The target is a bacterial nucleotidyltransferase: MTDTIRNKKQIIELLKQNDQKIKSFGVSKIGLFGSFVKNIQNKNSDIDLIVEFEEGEKSYSKFINLAFFLEELLGRKVDLLTDKSLSPHLGHYILNETEYVPL

The starting antibody Fv, numbered sequentially along each chain: VH: EVQLVQSGRGLVRPGGSLRLSCAASGFSFDDPLMSWVRQGPGMGLEWVSTIYNDGRRTYYVDSVKGRFTISRDNSKDTLFLHMTSLRAEDTAVYYCAKTDFGDFGDFAFASWGQGTLVTVSS VL: DIVMTQSPSTLSASVGDRVTITCRASQSISFRLAWYQQKPGKAPKLLMYKTSTLQTGVPSRFSGSGSGTEFTLTISSLQTDDFATYYCQKPHYTGSTFGPGTKVEIK

All structures and binding effects here come from computation, not measurement.

## Candidate 1

Does VL S30I with VL Y93F reduce binding to the target?

Prediction: No, it increases it. In CDR-L1, S30 hydrogen-bonds to target D79, whereas I30 lies against target F33, D48 and I94. In CDR-L3, F93 gives up the tyrosine's hydrogen bonds to target E71 and V78 but rests on A67, F68 and E71, while VL H92 picks up a bond to E71. Added nonpolar contact may outweigh the lost bonds. This pair becomes the running best.

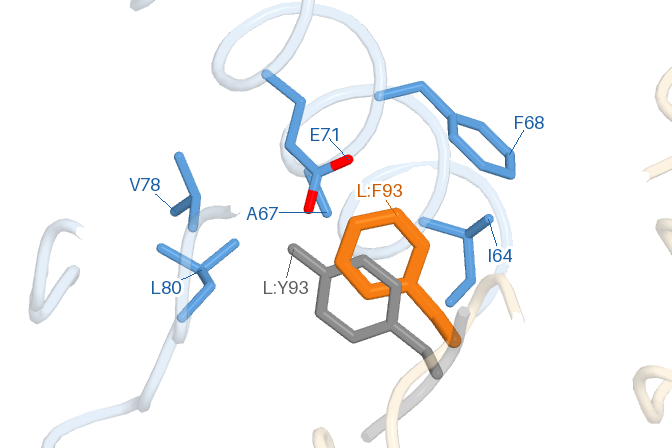
VL Y93F beside target A67, F68 and E71, with the old side chain gray, the new one orange and target residues blue. Each close-up shows one of several predicted models, with close polar atoms joined by dashes; the text goes by what most predictions agree on, which may be fewer bonds.

## Candidate 2

Do VL F31Y and VL H92N together help or hurt?

Prediction: They hurt. Y31 keeps the phenylalanine's nonpolar neighbors and adds hydrogen bonds to the backbone of target S85 and S87. The shorter N92, however, loses the histidine's bonds to target E71 and V78 and its contact with K77, plausibly the greater cost.

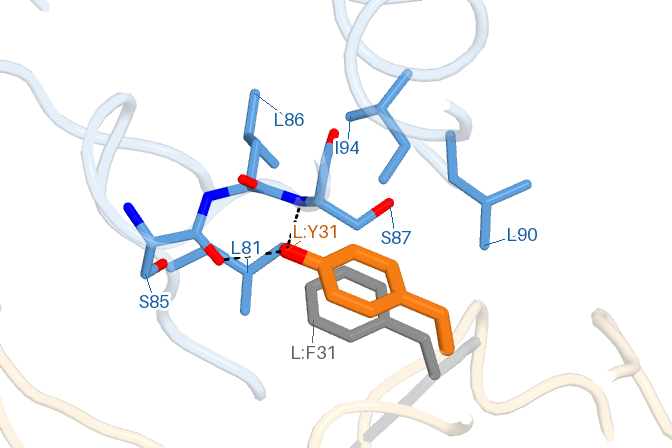
VL F31Y among target L81, S85, S87, L90 and I94.

## Candidate 3

Would VH F104I with VL F31V bind any differently from the running best?

Prediction: No, essentially no differently. In CDR-H3, I104 trades target Y60 for K58. V31 keeps target L81 and L90 but no longer reaches L86 or I94. Both side chains stay hydrophobic, which may be enough here, and the running best stands.

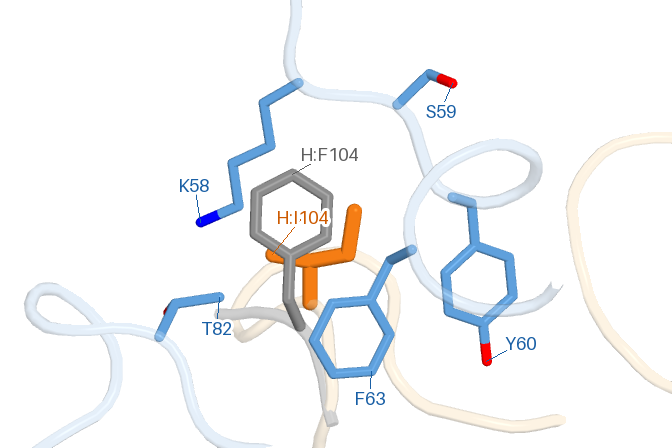
VH F104I near target K58, S59, Y60 and F63.

## Candidate 4

Is a variant with VH N53H, VH D103W, VL R32W and VL H92K worth synthesizing for tighter binding?

Prediction: No, it probably binds worse. The model cannot place it reliably, so its new contacts are unknown. The swaps remove R32's salt bridge to target D79 and the histidine that bonds to E71 and V78, and introduce two bulky tryptophans. No single cause can be identified.

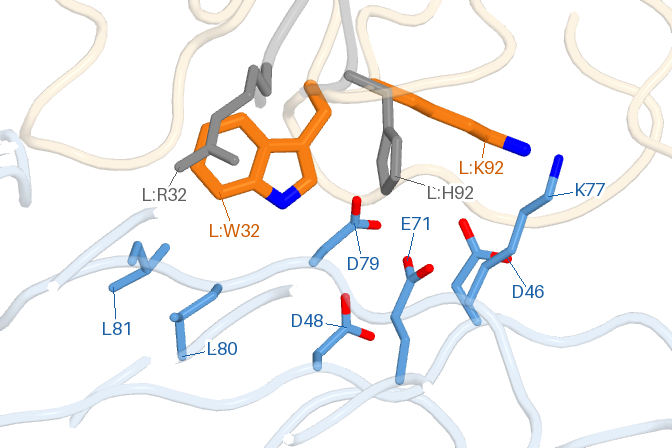
VL H92K and VL R32W near target E71, K77, D79 and L80.

## Candidate 5

Does VH R57K with VL I29R reduce binding?

Prediction: No, binding holds. In CDR-H2, K57 still touches target F68 but loses the arginine's salt bridge to E72. R29, replacing a residue that hardly meets the target, pairs with target E97 yet sits near the positive K38. These charge effects may cancel, and neither swap is kept.

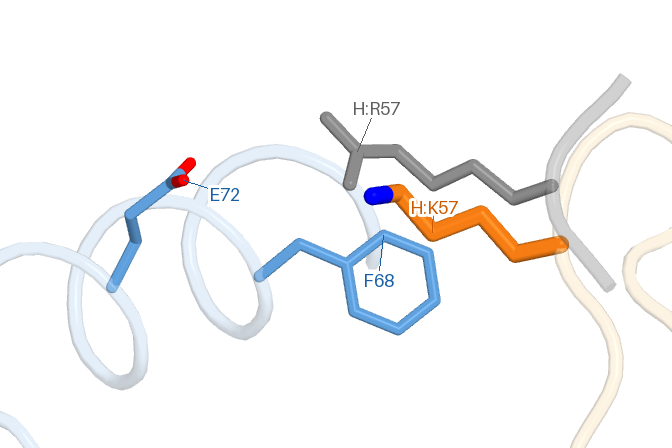
VH R57K beside target F68 and E72.

## Candidate 6

Do VH F104Y and VL T94L help or hurt?

Prediction: Neither. Y104 retains target S59, Y60 and F63 and adds K58 and T82, while L94 keeps target F68 and adds E71. Touching more residues does not by itself improve a design, and the running best is unchanged.

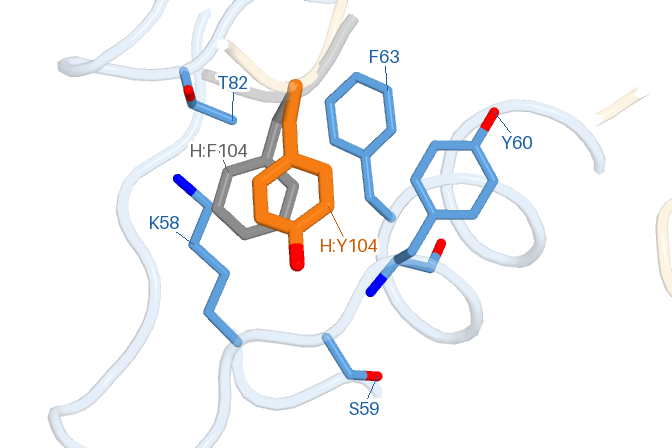
VH F104Y with target K58, S59, Y60, F63 and T82.

## Candidate 7

Would VH L33F, VH F101H, VH F104L and VL R32L together change binding relative to the running best?

Prediction: Yes, the variant binds far more strongly. In CDR-H1, the leucine only grazes target I64, but VH F33 reaches both I64 and F68, a hydrophobic helix face well suited to a ring. H101 stays on target Y60, and L104 trades S59 for K58 and T82. VL L32 replaces a salt bridge to target D79 and a backbone bond to L80 with close contact against D79 and L81.

Better nonpolar fit is a plausible explanation, though the credit cannot be divided. All four swaps enter the running best.

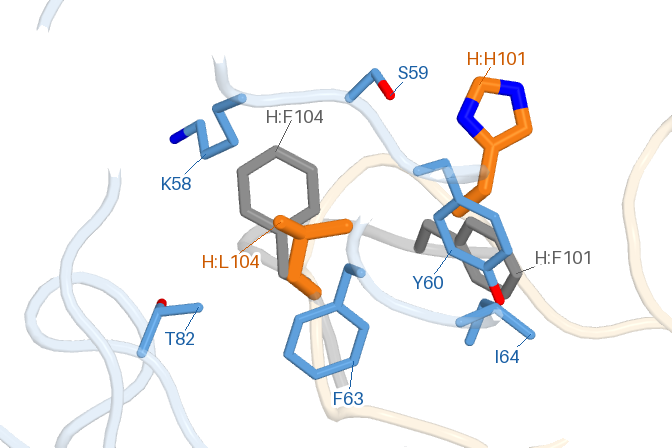
VH F104L and VH F101H near target K58, Y60, F63 and T82.

## Candidate 8

Is VH Y52F with VL F93R worth making if the goal is tighter binding?

Prediction: No, it probably binds much worse. F52, in CDR-H2, still touches target I64 and F68. R93 keeps target A67 and F68 and even gains a salt bridge to E71 and a backbone bond to V78. The contacts do not explain the drop, though burying a charge beside nonpolar residues can be costly.

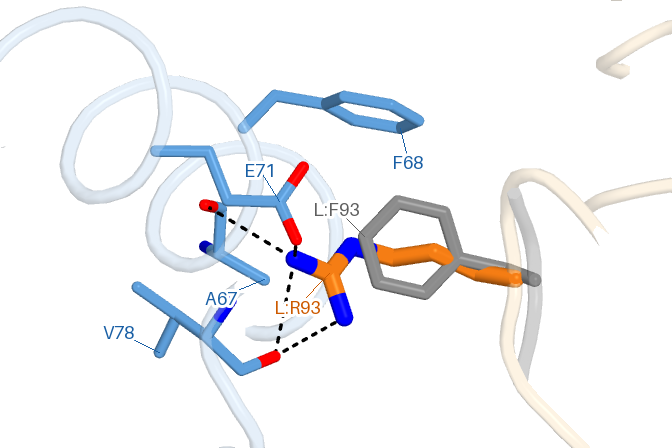
VL F93R beside target A67, F68, E71 and V78.

## Candidate 9

Does VH Y52D with VL L32Q reduce binding?

Prediction: Yes, it reduces it sharply. The tyrosine covers target I64 and F68, while the short, charged aspartate only brushes F68. Q32 keeps target L81 but loses D79. Leaving the hydrophobic helix face less covered is a likely contributor.

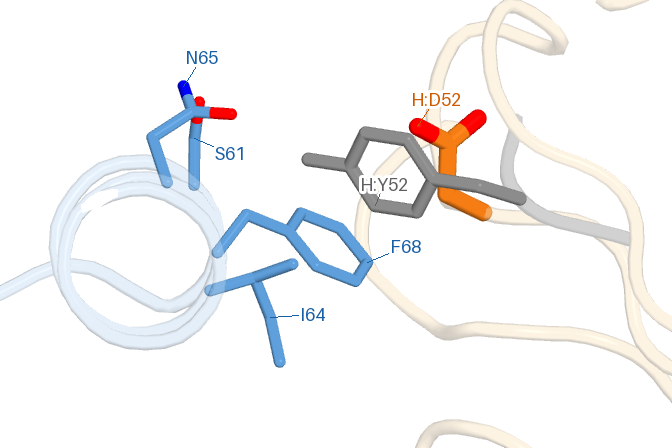
VH Y52D near target I64, N65 and F68.

## Candidate 10

Do VH D103F and VL L32I help or hurt?

Prediction: They hurt. Where the aspartate hardly meets the target, F103 spreads over target K58, S59, Y60 and F63. Its neighbor VH L104 loses target Y60, F63 and T82, suggesting that the two compete for one surface. I32 also loses target L81.

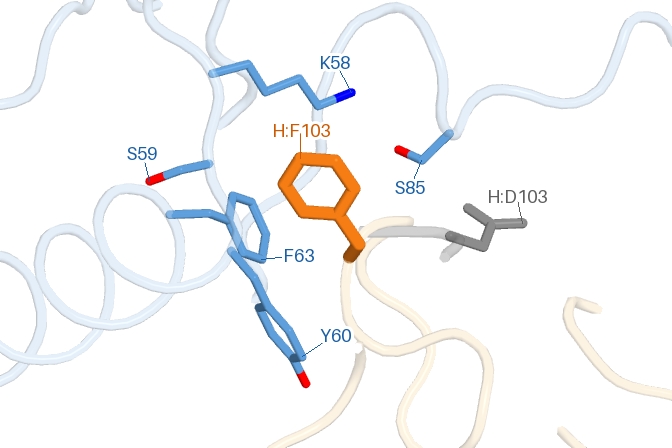
VH D103F against target K58, S59, Y60 and F63.

## Candidate 11

Would VH Y52V with VL F93L bind any differently from the running best?

Prediction: Yes, far more weakly. Both new side chains still touch target F68, but V52 loses I64 and L93 loses A67. Being hydrophobic seems insufficient here, perhaps because it takes broad rings to span this helix.

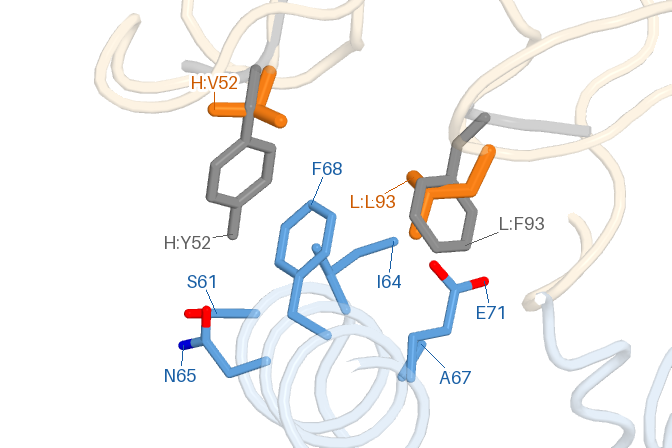
VL F93L and VH Y52V near target I64, A67 and F68.

## Candidate 12

Is VH L104F with VL T94S worth synthesizing for tighter binding?

Prediction: Yes, likely worth it. The restored F104 keeps all the leucine's partners and adds target S59, and its backbone bonds to target S85. S94 hydrogen-bonds to target E71, which the threonine only skims, and the backbone of VL G95 gains a bond to target K77. Either swap could drive the gain, and both join the running best.

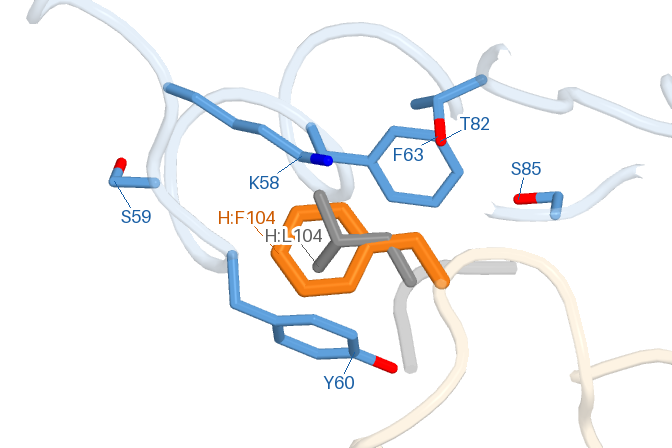
VH L104F among target K58, S59, Y60, F63, T82 and S85.

## Candidate 13

Does VH Y59R with VH D103P reduce binding?

Prediction: Yes, it reduces it. Both replace residues with only glancing contact: R59 now meets target F68, and P103 meets target S59, Y60 and F63. However, VH F33 loses target I64 and F68, and VH H101 loses Y60. The rigid proline may reshape CDR-H3 and unsettle these contacts.

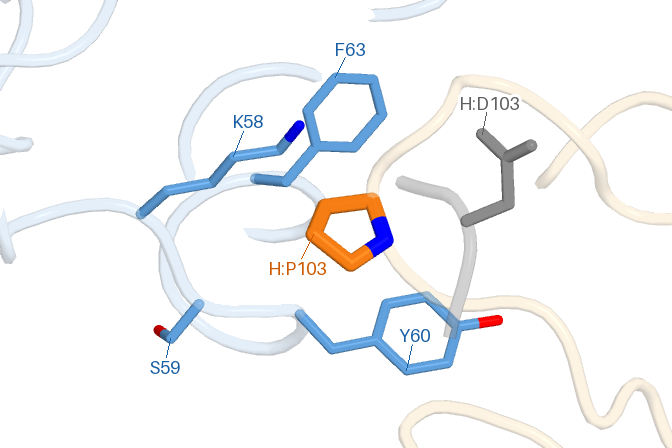
VH D103P near target S59, Y60 and F63, with the old binder laid onto the new pose.

## Candidate 14

Do VH F104L and VL P91L help or hurt?

Prediction: They hurt badly. L104 gains target F53 but loses S59, Y60 and the backbone bond to S85. VL position 91 has no stable target contact before or after. Since L104 was part of an earlier running best, losing the proline may matter too, perhaps by loosening CDR-L3.

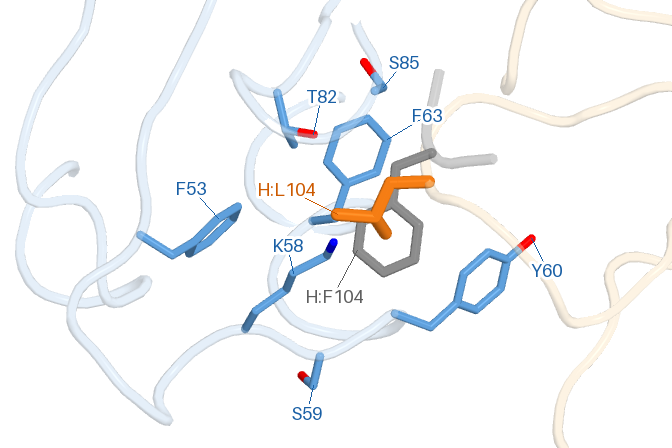
VH F104L near target F53, K58, Y60, F63 and S85.

## Candidate 15

Would VH Y52F, VH R57I, VH D103E and VL F93P together change binding relative to the running best?

Prediction: Yes, the variant binds far more weakly. No dependable pose emerges, so new contacts cannot be read. The original Y52, R57 and F93 all touch target F68, and changing them at once may undermine the hold on that helix.

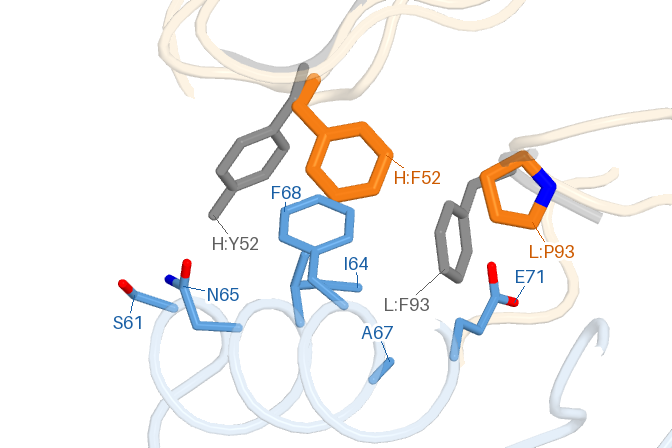
VH Y52F and VL F93P near target I64, A67 and F68, with the variant laid onto the earlier design's pose.

## Candidate 16

Is VH D103N with VL G95Y worth making for tighter binding?

Prediction: Probably not; binding looks unchanged. N103 makes no lasting contact, and the aspartate has little to lose. Y95 trades the glycine's backbone bond to target K77 for contact with that lysine and a hydrogen bond to target D46. The exchange appears even, and the running best stays.

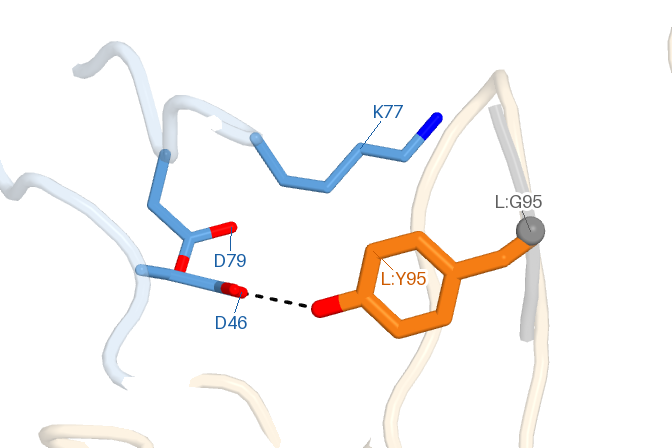
VL G95Y beside target D46, K77 and D79.

## Candidate 17

Does VH G105L with VL F31L reduce binding?

Prediction: Yes, it reduces it greatly. Of the phenylalanine's partners, target L81, L86, L90 and I94, L31 keeps only L90. L105 presses against target F63 and S85, where glycine scarcely touches, and VH F104 loses target T82. Because valine at VL 31 was tolerated in candidate 3, crowding of CDR-H3 may matter as much as the missing ring.

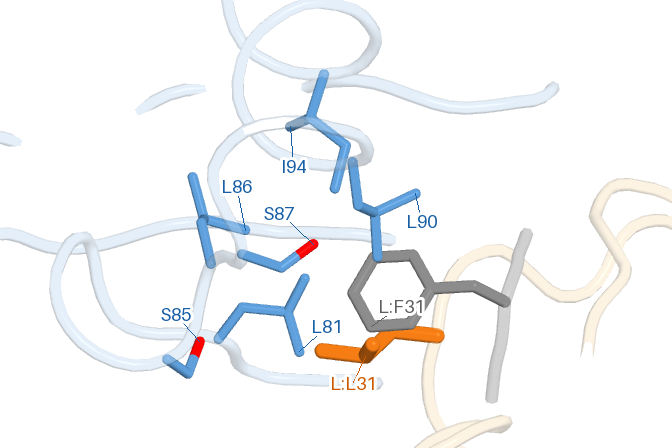
VL F31L among target L81, L86, L90 and I94.

## What this target wants

Candidate 12 is the overall best, predicted to bind far more strongly than the start. It carries VH L33F and F101H with VL S30I, R32L, Y93F and T94S.

Its sequence is: VH: EVQLVQSGRGLVRPGGSLRLSCAASGFSFDDPFMSWVRQGPGMGLEWVSTIYNDGRRTYYVDSVKGRFTISRDNSKDTLFLHMTSLRAEDTAVYYCAKTDHGDFGDFAFASWGQGTLVTVSS VL: DIVMTQSPSTLSASVGDRVTITCRASQSIIFLLAWYQQKPGKAPKLLMYKTSTLQTGVPSRFSGSGSGTEFTLTISSLQTDDFATYYCQKPHFSGSTFGPGTKVEIK

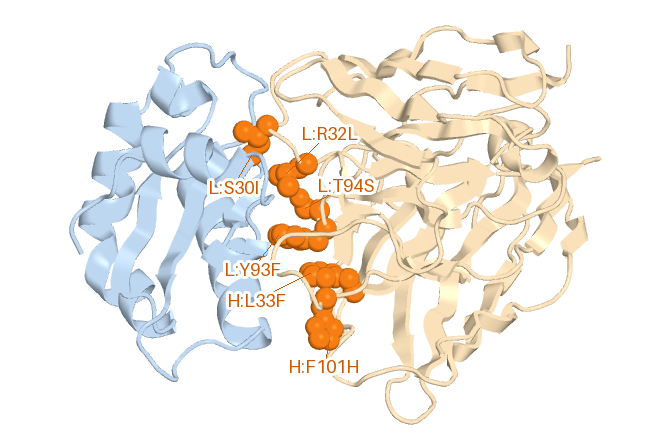
The whole final complex, with the target pale blue, the binder pale orange and side chains that differ from the start as orange spheres.

The predictions favor aromatic rings across the target helix bearing I64, A67 and F68, supplied by VH F33, VH Y52 and VL F93. Nearby, VH H101 meets target Y60, and VH 104 suits a large hydrophobic residue against Y60 and F63, with phenylalanine in the best design. VL I30 and F31 cover a second, largely nonpolar patch around target F33, L81, L90 and I94, and leucine serves at VL 32.

Polar contacts complete the modelled interface. VL H92 and S94 hydrogen-bond to target E71, and VL K90 forms salt bridges with target D46 and D79.

The predictions disfavor replacing VH Y52 or VL H92, putting a nonaromatic residue at VL 93, and placing a ring or proline at VH 103. They also suggest keeping VH G105 and VL P91, which may shape their loops. Every swap was tried in combination, so these preferences remain inferences.